# Varying a minibinder against a CheY-like chemotaxis protein

The target was a CheY-like chemotaxis protein from Mangrovibacterium.

Target sequence: MIVVDSLKILIAEDVESNFLYLNAVLSKIKAEIVWAKNGREAVELFKKHENFDLILMDLQMPEMNGYEATRLIKSINPNIRIIAQTAFAMAEDRAKALEAGCDEYLAKPIRSKDLLNLVEKFMHV

Starting binder sequence: SKEKRMKRILGIIVLILLLILAASLSAEEFAKKADEIMEKVGPKLGYESLKIVNGRVPLYAAKRYTDKKGEEALAKLFARMEKYERKAKAAEAQ

A model of the two together, with the target as the first chain:
Amino acid sequence: MIVVDSLKILIAEDVESNFLYLNAVLSKIKAEIVWAKNGREAVELFKKHENFDLILMDLQMPEMNGYEATRLIKSINPNIRIIAQTAFAMAEDRAKALEAGCDEYLAKPIRSKDLLNLVEKFMHV
Amino acid sequence: SKEKRMKRILGIIVLILLLILAASLSAEEFAKKADEIMEKVGPKLGYESLKIVNGRVPLYAAKRYTDKKGEEALAKLFARMEKYERKAKAAEAQ
């Protein structure tokens, strides 16, 4: 079995400070990061590359929000794994993320341990 | 420029103040006080200062406040801080 250590992760996040944080955390596992600065760009980059292992999707982006982007991306590849990021911790927000097609969800502020554990969960061993 | 230097100084002051508050207060008390401060000064900070504040304060809060108490208040605070960063970016992109 040939093991490829690098993961290709699409991060959809319009707030630069949040992106820089997520990028720093995920650099610890040597992930290849592609940054989408809004939902439209996330969809465009997903269509262009189609080899992402995982998407981190901020649901509260302006223009095309993360819910819309998730629905479009899942319509292209229903099996792509999407972890939602949200500023809201209520069960109603989690339900909306799952309804849109997100596979898991993390409330902000995101702890590095929780993010890494969740990424490892999706990526097996 | 003098204006740019003053925004940087204000940003440093706000950063230090918010970190002191996060170290001293419960999550709910911190979120309330920080929200009041950011409502007054957030629109006056430059983009670079807001990136530093938004990059450091939520990370510290995530390490400091490990239970669910105050989670909604923190989420509301950080969503507002993100809006200030968006606005500052747009203003400086002109």
């Amino acid at each position: 079995m040939i093991v490829v250590d690098s993961l290709k992760i699409l991060i959809a996040e319009d707030v630069e400070s949040n992106f820089l944080y997520l990028n720093a955390v995920l650099s610890k596992i040597k992930a290849e990061i592609v940054w989408a600065k809004n939902g439209r760009e996330a969809v465009e980059l997903f269509k262009k590359h189609e080899n992402f292992d995982l998407i981190l999707m901020d649901l509260q982006m302006p223009e095309m929000n993360g819910y819309e982007a998730t629905r479009l991306i899942k319509s292209i590849n229903p099996n792509i794994r999407i972890i939602a990021q949200t500023a809201f911790a209520m069960a109603e927000d989690r339900a909306k993320a799952l309804e849109a097609g997100c596979d898991e969800y993390l409330a902000k502020p995101i702890r590095s341990k929780d993010l890494l554990n969740l990424v490892e969960k999706f990526m097996h061993v | 420029s003098k204006e740019k230097r003053m925004k940087r100084i204000l940003g440093i002051i706000v950063l230090i103040l918010l970190l002191i508050l996060a170290a001293s207060l419960s999550a709910e008390e911190f979120a309330k006080k920080a929200d009041e401060i950011m409502e007054k000064v957030g629109p006056k900070l430059g983009y670079e200062s807001l990136k530093i504040v938004n990059g450091r304060v939520p990370l510290y809060a995530a390490k400091r406040y490990t239970d669910k108490k105050g989670e909604e208040a923190l989420a509301k605070l950080f969503a507002r801080m993100e809006k200030y960063e968006r606005k500052a970016k747009a203003a400086e992109a002109q």

All structures and effects on binding were computed predictions, not measurements.

## 1. Ala62Val, Ala79Leu and Glu82Arg

In the starting binder, Ala62 rested on target Pro109 and Ala79 grazed target Ala87. Glu82 touched the target's Val15, hydrogen-bonded to its Asn18 and formed a salt bridge with its Lys108, close to its like-charged Asp58.

The predicted effect of the three swaps was strongly negative, and the starting design remained the parent sequence. The variant could not be placed reliably. Charge reversal beside Lys108 was a plausible cause, though not an isolated one.

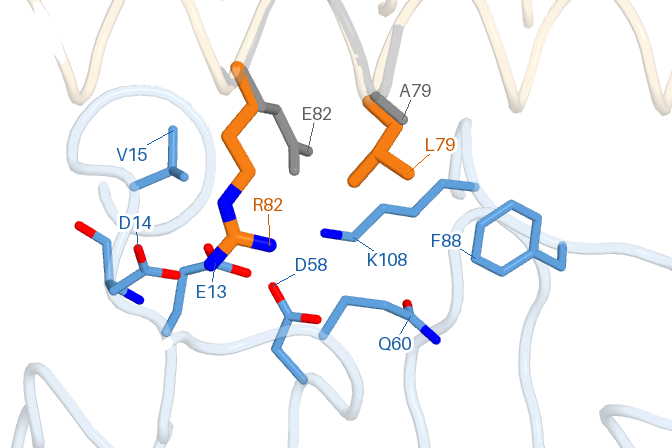
Glu82Arg and Ala79Leu overlaid on the earlier pose near target Val15, Phe88 and Lys108, with old side chains gray, new ones orange and target residues blue. In every panel, a dashed line is a polar contact in that particular model; the text follows the consensus of the predictions, so the two can differ.

## 2. Pro58Asp

Binder Pro58 only brushed target Pro109. With aspartate there, the modelled interaction became much weaker, and the swap was dropped. No dependable pose emerged. A carboxylate may have been costly to strip of water beside this largely nonpolar patch.

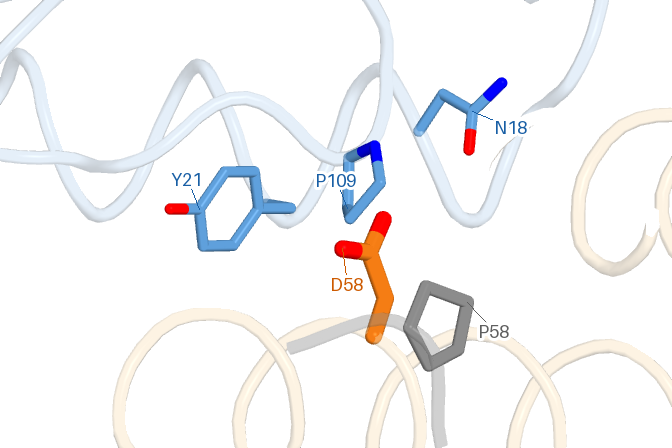
Pro58Asp with target Asn18, Tyr21 and Pro109.

## 3. Phe78Trp

The ring of binder Phe78 lay against target Pro109. Enlarging it had a strongly positive predicted effect, and Trp78 entered the parent sequence.

Tryptophan kept that contact. Elsewhere, binder Pro58 settled onto Pro109, Ala79 met target Phe88, and Glu85 hydrogen-bonded to the backbone of target Glu16, while Ala75 left target Ala87. Aromatic rings stack well on proline, and the larger one may have seated the surrounding helices better.

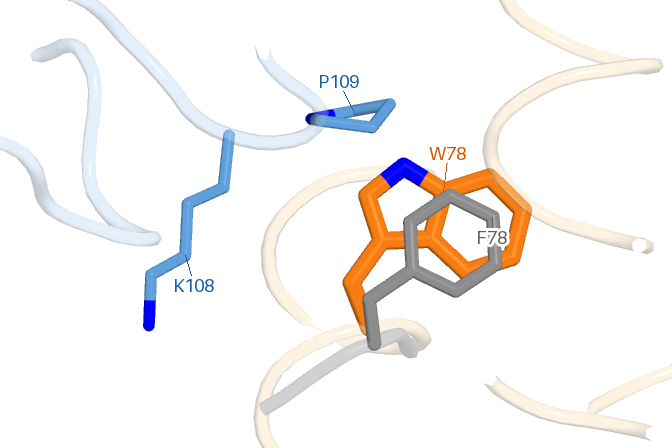
Phe78Trp with target Lys108 and Pro109.

## 4. Glu82Lys

Binder Glu82 still contacted target Val15, Asn18 and Lys108. Swapping it for lysine greatly weakened the modelled interaction, so glutamate stayed. There was no trustworthy pose to inspect, but repulsion from Lys108 would fit both this result and the earlier variant containing arginine.

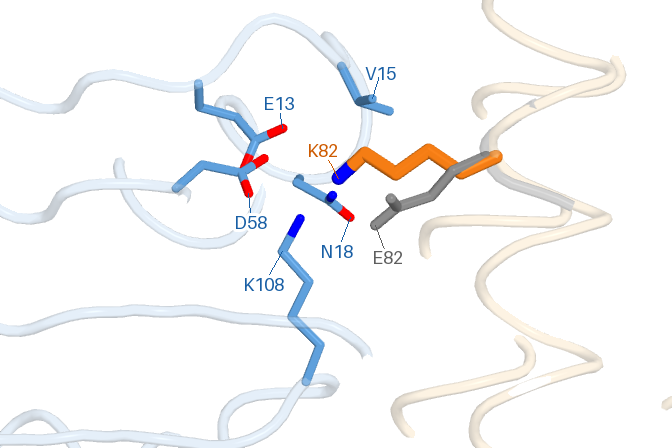
Glu82Lys overlaid on the earlier pose, with target Glu13, Val15, Asn18, Asp58 and Lys108.

## 5. Lys51Tyr and Glu72Val

Binder Lys51 lay along target Glu16 in a salt bridge, and Glu72 touched target Met90. The predicted effect was strongly negative, and neither swap was kept.

Tyr51 spread over target Glu16, Ser17 and Leu20, while Val72 found no steady partner. Hydrogen bonds from binder Ala62 to target Arg111 and from binder Glu85 to the Glu16 backbone disappeared. The added packing probably could not replace the charge pair, although either swap might have contributed.

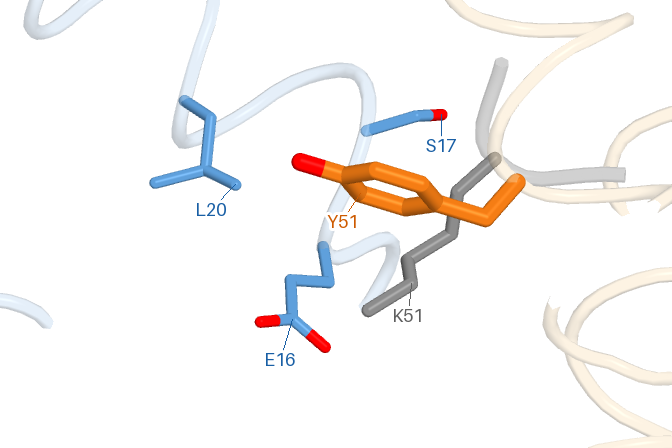
Lys51Tyr with target Glu16, Ser17 and Leu20.

## 6. Tyr47Val, Leu59Glu and Glu72Lys

On the binder, Tyr47 hydrogen-bonded to target Glu16, Leu59 leaned on target Tyr21, and Glu72 touched target Met90. The modelled interaction got weaker with these swaps, leaving the parent sequence unchanged.

Lys72 still reached Met90, but Val47 and Glu59 made no lasting contacts. The lost hydrogen bond and lost hydrophobic packing were the likeliest causes, in unknown proportions.

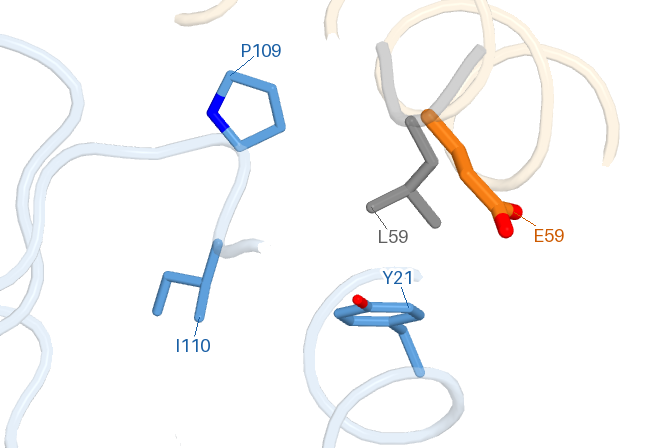
Leu59Glu with target Tyr21, Pro109 and Ile110.

## 7. Lys51Glu

This swap reversed the charge of binder Lys51, the salt-bridge partner of target Glu16. A large negative effect was predicted, and lysine was retained. The variant had no reliable placement, presumably because an attraction had become a repulsion between two carboxylates.

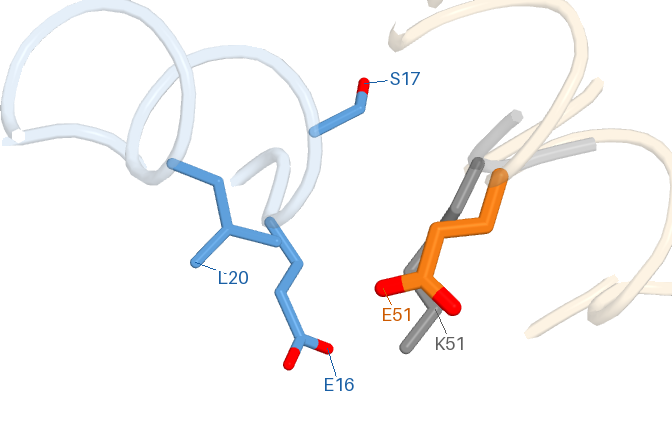
Lys51Glu with target Glu16, Ser17 and Leu20.

## 8. Tyr47Lys, Pro58Asn and Glu72Leu

Binder Tyr47, Pro58 and Glu72 contacted target Glu16, Pro109 and Met90, respectively. Replacing all three made the modelled interaction far weaker, and the variant was discarded.

Lys47 and Leu72 had no steady partners. In a shifted pose, binder Asn58 and Ala62 met target Tyr21, Leu74 met Pro109, and Lys68 approached the like-charged target Arg111. The two hydrogen bonds lost in variant 5 vanished again. Disrupted polar contacts may have outweighed the new packing, but no single swap could be blamed.

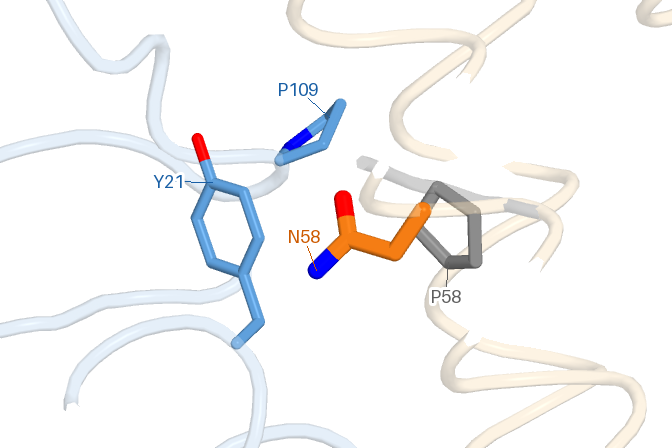
Pro58Asn with target Tyr21 and Pro109, the old binder overlaid on the new pose.

## 9. Gly46Pro and Ala62Asp

Binder Gly46 sat in a loop without steady target contact, and Ala62 hydrogen-bonded through its backbone to target Arg111. The predicted effect was positive, and both swaps joined the parent sequence.

Asp62 kept the backbone bond, added a salt bridge to Arg111, and both touched and hydrogen-bonded to target Tyr21 and Ser112. The pose shifted: binder Pro58 moved from target Pro109 to Tyr21, Ala79 left target Phe88, and Glu82 neared the like-charged target Glu13. The aspartate's polar network was the likelier source of the gain, although Pro46, still without a partner, might have stiffened its loop.

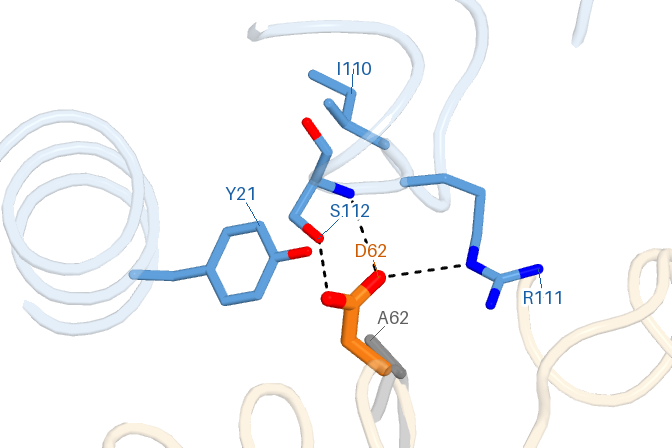
Ala62Asp with target Tyr21, Arg111 and Ser112, the old binder overlaid on the new pose.

## 10. Leu59His and Glu85Pro

Binder Leu59 now covered target Tyr21 and Ala24, while Glu85 touched target Val15 and hydrogen-bonded to the side chain and backbone of target Ser17. The modelled interaction weakened sharply, and both swaps were dropped.

No convincing pose remained. Proline could not make glutamate's hydrogen bonds and may have distorted the helix, while histidine may have been too polar for leucine's site.

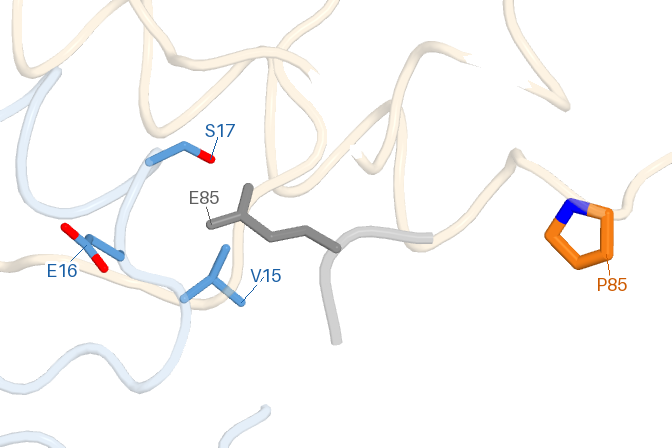
Glu85Pro overlaid on the earlier pose, with target Val15, Glu16 and Ser17.

## 11. Asp67Pro and Arg86His

The backbone of binder Asp67 hydrogen-bonded to target Arg111. Binder Arg86 lay against target Val15 and Asp14, forming a salt bridge with the latter. The predicted effect of the pair was strongly negative, so the parent sequence stood.

Pro67 made no stable contact, and His86 merely skimmed target Asp14 and Pro62. Histidine, short and mostly neutral, was probably a poor substitute for arginine, though the lost loop bond could also have mattered.

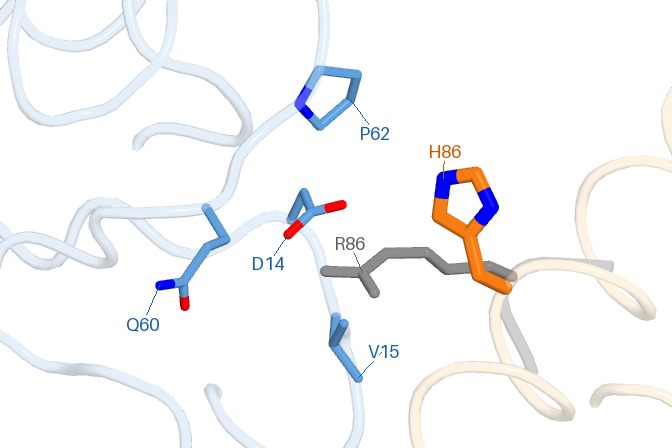
Arg86His with target Asp14, Val15, Gln60 and Pro62.

## 12. Gly55Val, Ala73Pro and Trp78Phe

On the binder, Gly55 scarcely reached target Ser17, Ala73 had no steady partner, and Trp78 rested on target Pro109. The modelled interaction got stronger, and all three swaps were carried forward.

Val55 nestled against target Ser17 and Leu20, Phe78 held on to Pro109, and Pro73 remained without a partner. Binder Glu71 and Glu85 gained packing against target Phe88 and Ser17, respectively. Filling the space beside glycine plausibly helped. Because tryptophan had been much better in variant 3, the return to phenylalanine may have been a cost that the other swaps covered, or harmless in the shifted pose.

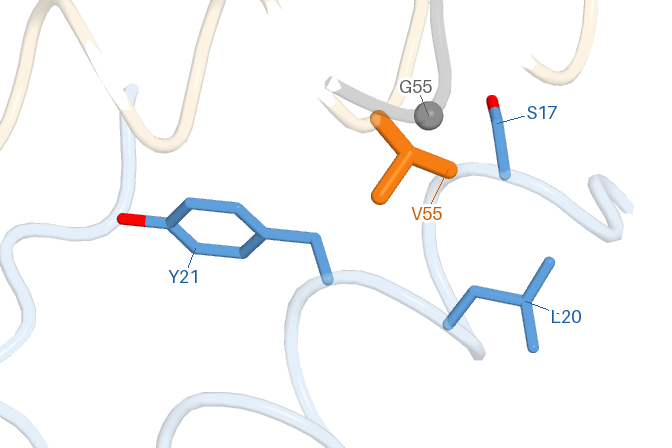
Gly55Val with target Ser17, Leu20 and Tyr21.

## 13. Thr66Asp, Glu71Gln and Glu72Lys

Binder Thr66 grazed target Arg111. Glu71 formed a salt bridge with that arginine and touched target Phe88 and Pro109, while Glu72 also touched Phe88. The predicted effect was about neutral, and the swaps were not adopted.

Asp66 formed salt bridges with target Arg111 and Lys113, Gln71 lay against Phe88 and Arg111, and Lys72 stayed on Phe88. The new charge pairs perhaps just offset the loss of Glu71's salt bridge and binder Asp67's backbone bond to Arg111.

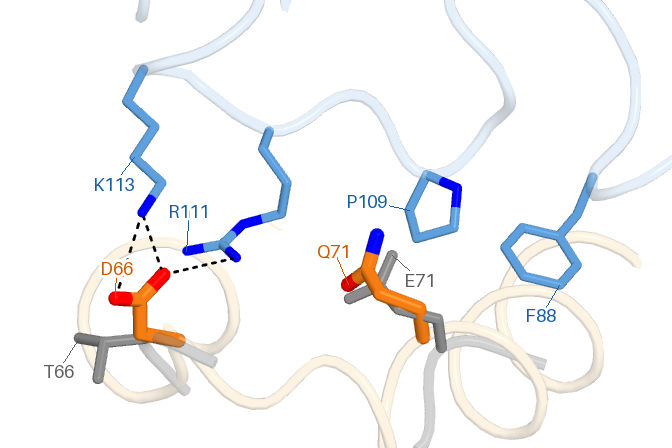
Glu71Gln and Thr66Asp with target Phe88, Pro109, Arg111 and Lys113.

## 14. Pro58Ile and Glu82Gln

Binder Pro58 sat on target Tyr21. Glu82 touched target Val15 and paired with target Lys108, but also lay near the target's acidic Glu13 and Asp58. The modelled interaction hardly changed, and the parent sequence was retained.

Ile58 stayed on Tyr21 and Gln82 on Val15. Among nearby adjustments, binder Val55 reached Tyr21 and Leu59 left target Ala24. Removing the charge at position 82 gave up attraction and repulsion together, which may have roughly cancelled.

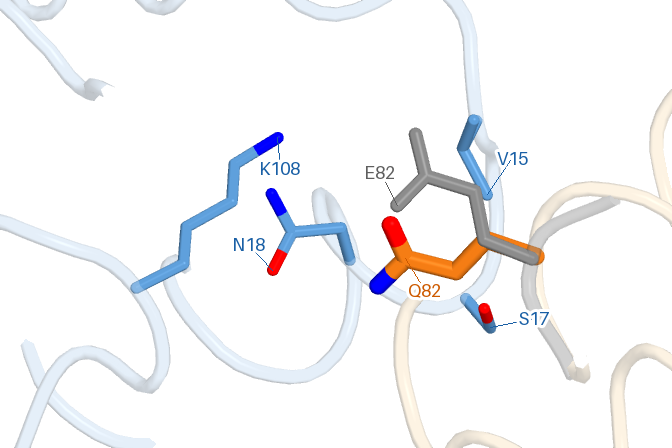
Glu82Gln with target Val15, Ser17, Asn18 and Lys108.

## 15. Asp62Tyr

The side chain of binder Asp62 held a salt bridge to target Arg111 and hydrogen bonds to target Ser112. Tyrosine had a large negative predicted effect and was not kept.

Tyr62 lay against target Pro109 and Arg111 and preserved the backbone bond, but the side-chain network was gone. Binder Glu71 also slipped off target Phe88 and Pro109. This single swap suggested that the site needed a compact carboxylate more than added bulk.

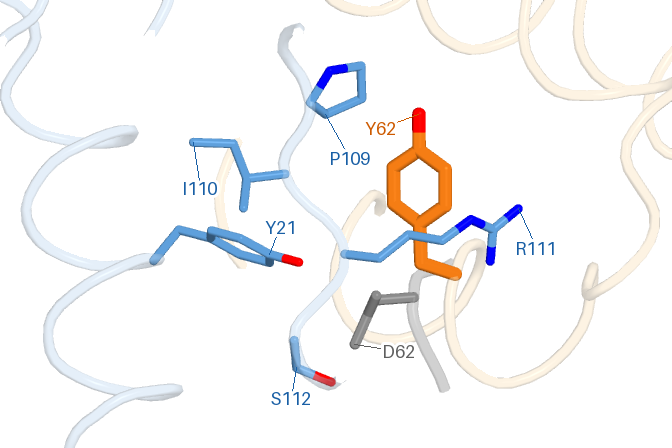
Asp62Tyr with target Tyr21, Pro109, Arg111 and Ser112.

## 16. Glu85Tyr

Binder Glu85 rested against target Val15 and Ser17, hydrogen-bonding to the serine's side chain and backbone. With tyrosine the modelled interaction became weaker, so glutamate remained.

Tyr85 kept only the Val15 contact. Binder Lys51 reached target Leu20, but Asp67 lost its bond to target Arg111, and Glu71 left target Phe88 and Pro109. The ring probably could not reproduce the carboxylate's hold on Ser17.

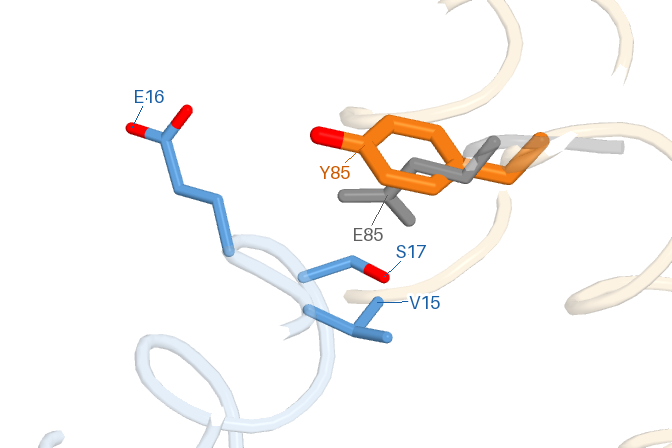
Glu85Tyr with target Val15, Glu16 and Ser17.

## The resulting design

The best design was variant 12, which differed from the start by Gly46Pro, Gly55Val, Ala62Asp and Ala73Pro. Its interface was confidently predicted, and its modelled interaction was far stronger than the starting binder's.

Final binder sequence: SKEKRMKRILGIIVLILLLILAASLSAEEFAKKADEIMEKVGPKLPYESLKIVNVRVPLYADKRYTDKKGEEPLAKLFARMEKYERKAKAAEAQ

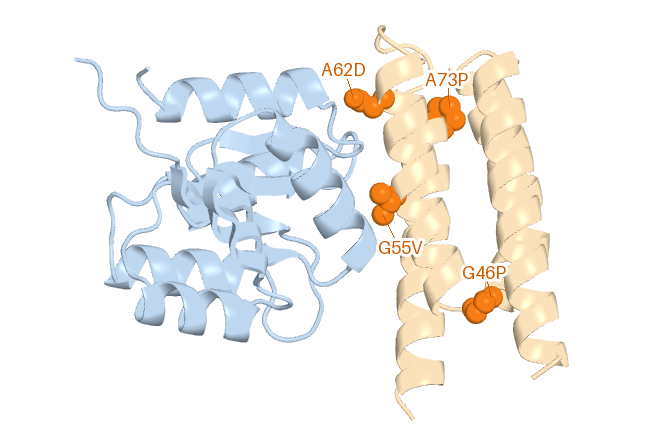
The whole final complex, with the target pale blue, the binder pale orange and side chains that differ from the start as orange spheres.

## What this target wanted from a binder

The predictions favored matched charges and hydrogen bonds around a nonpolar patch. Single swaps gave the clearest support to binder Lys51 for target Glu16, Asp62 for target Arg111 and Ser112, and Glu85 for target Ser17. Combined swaps suggested, less firmly, keeping Tyr47 for target Glu16, Arg86 for target Asp14, and the backbone bond from Asp67 to target Arg111.

For packing, they favored an aromatic ring at binder position 78 against target Pro109, and nonpolar side chains at 55, 58 and 59 along target Leu20, Tyr21 and Ala24. The prolines at 46 and 73 were never tested alone.

They disfavored an acid at binder position 51 or 58, a positive charge at 82 (where neutral glutamine appeared tolerable), and tyrosine in place of the carboxylates at 62 and 85. Wherever a bulky ring replaced a well-matched charged side chain, the variant's predicted binding was weaker.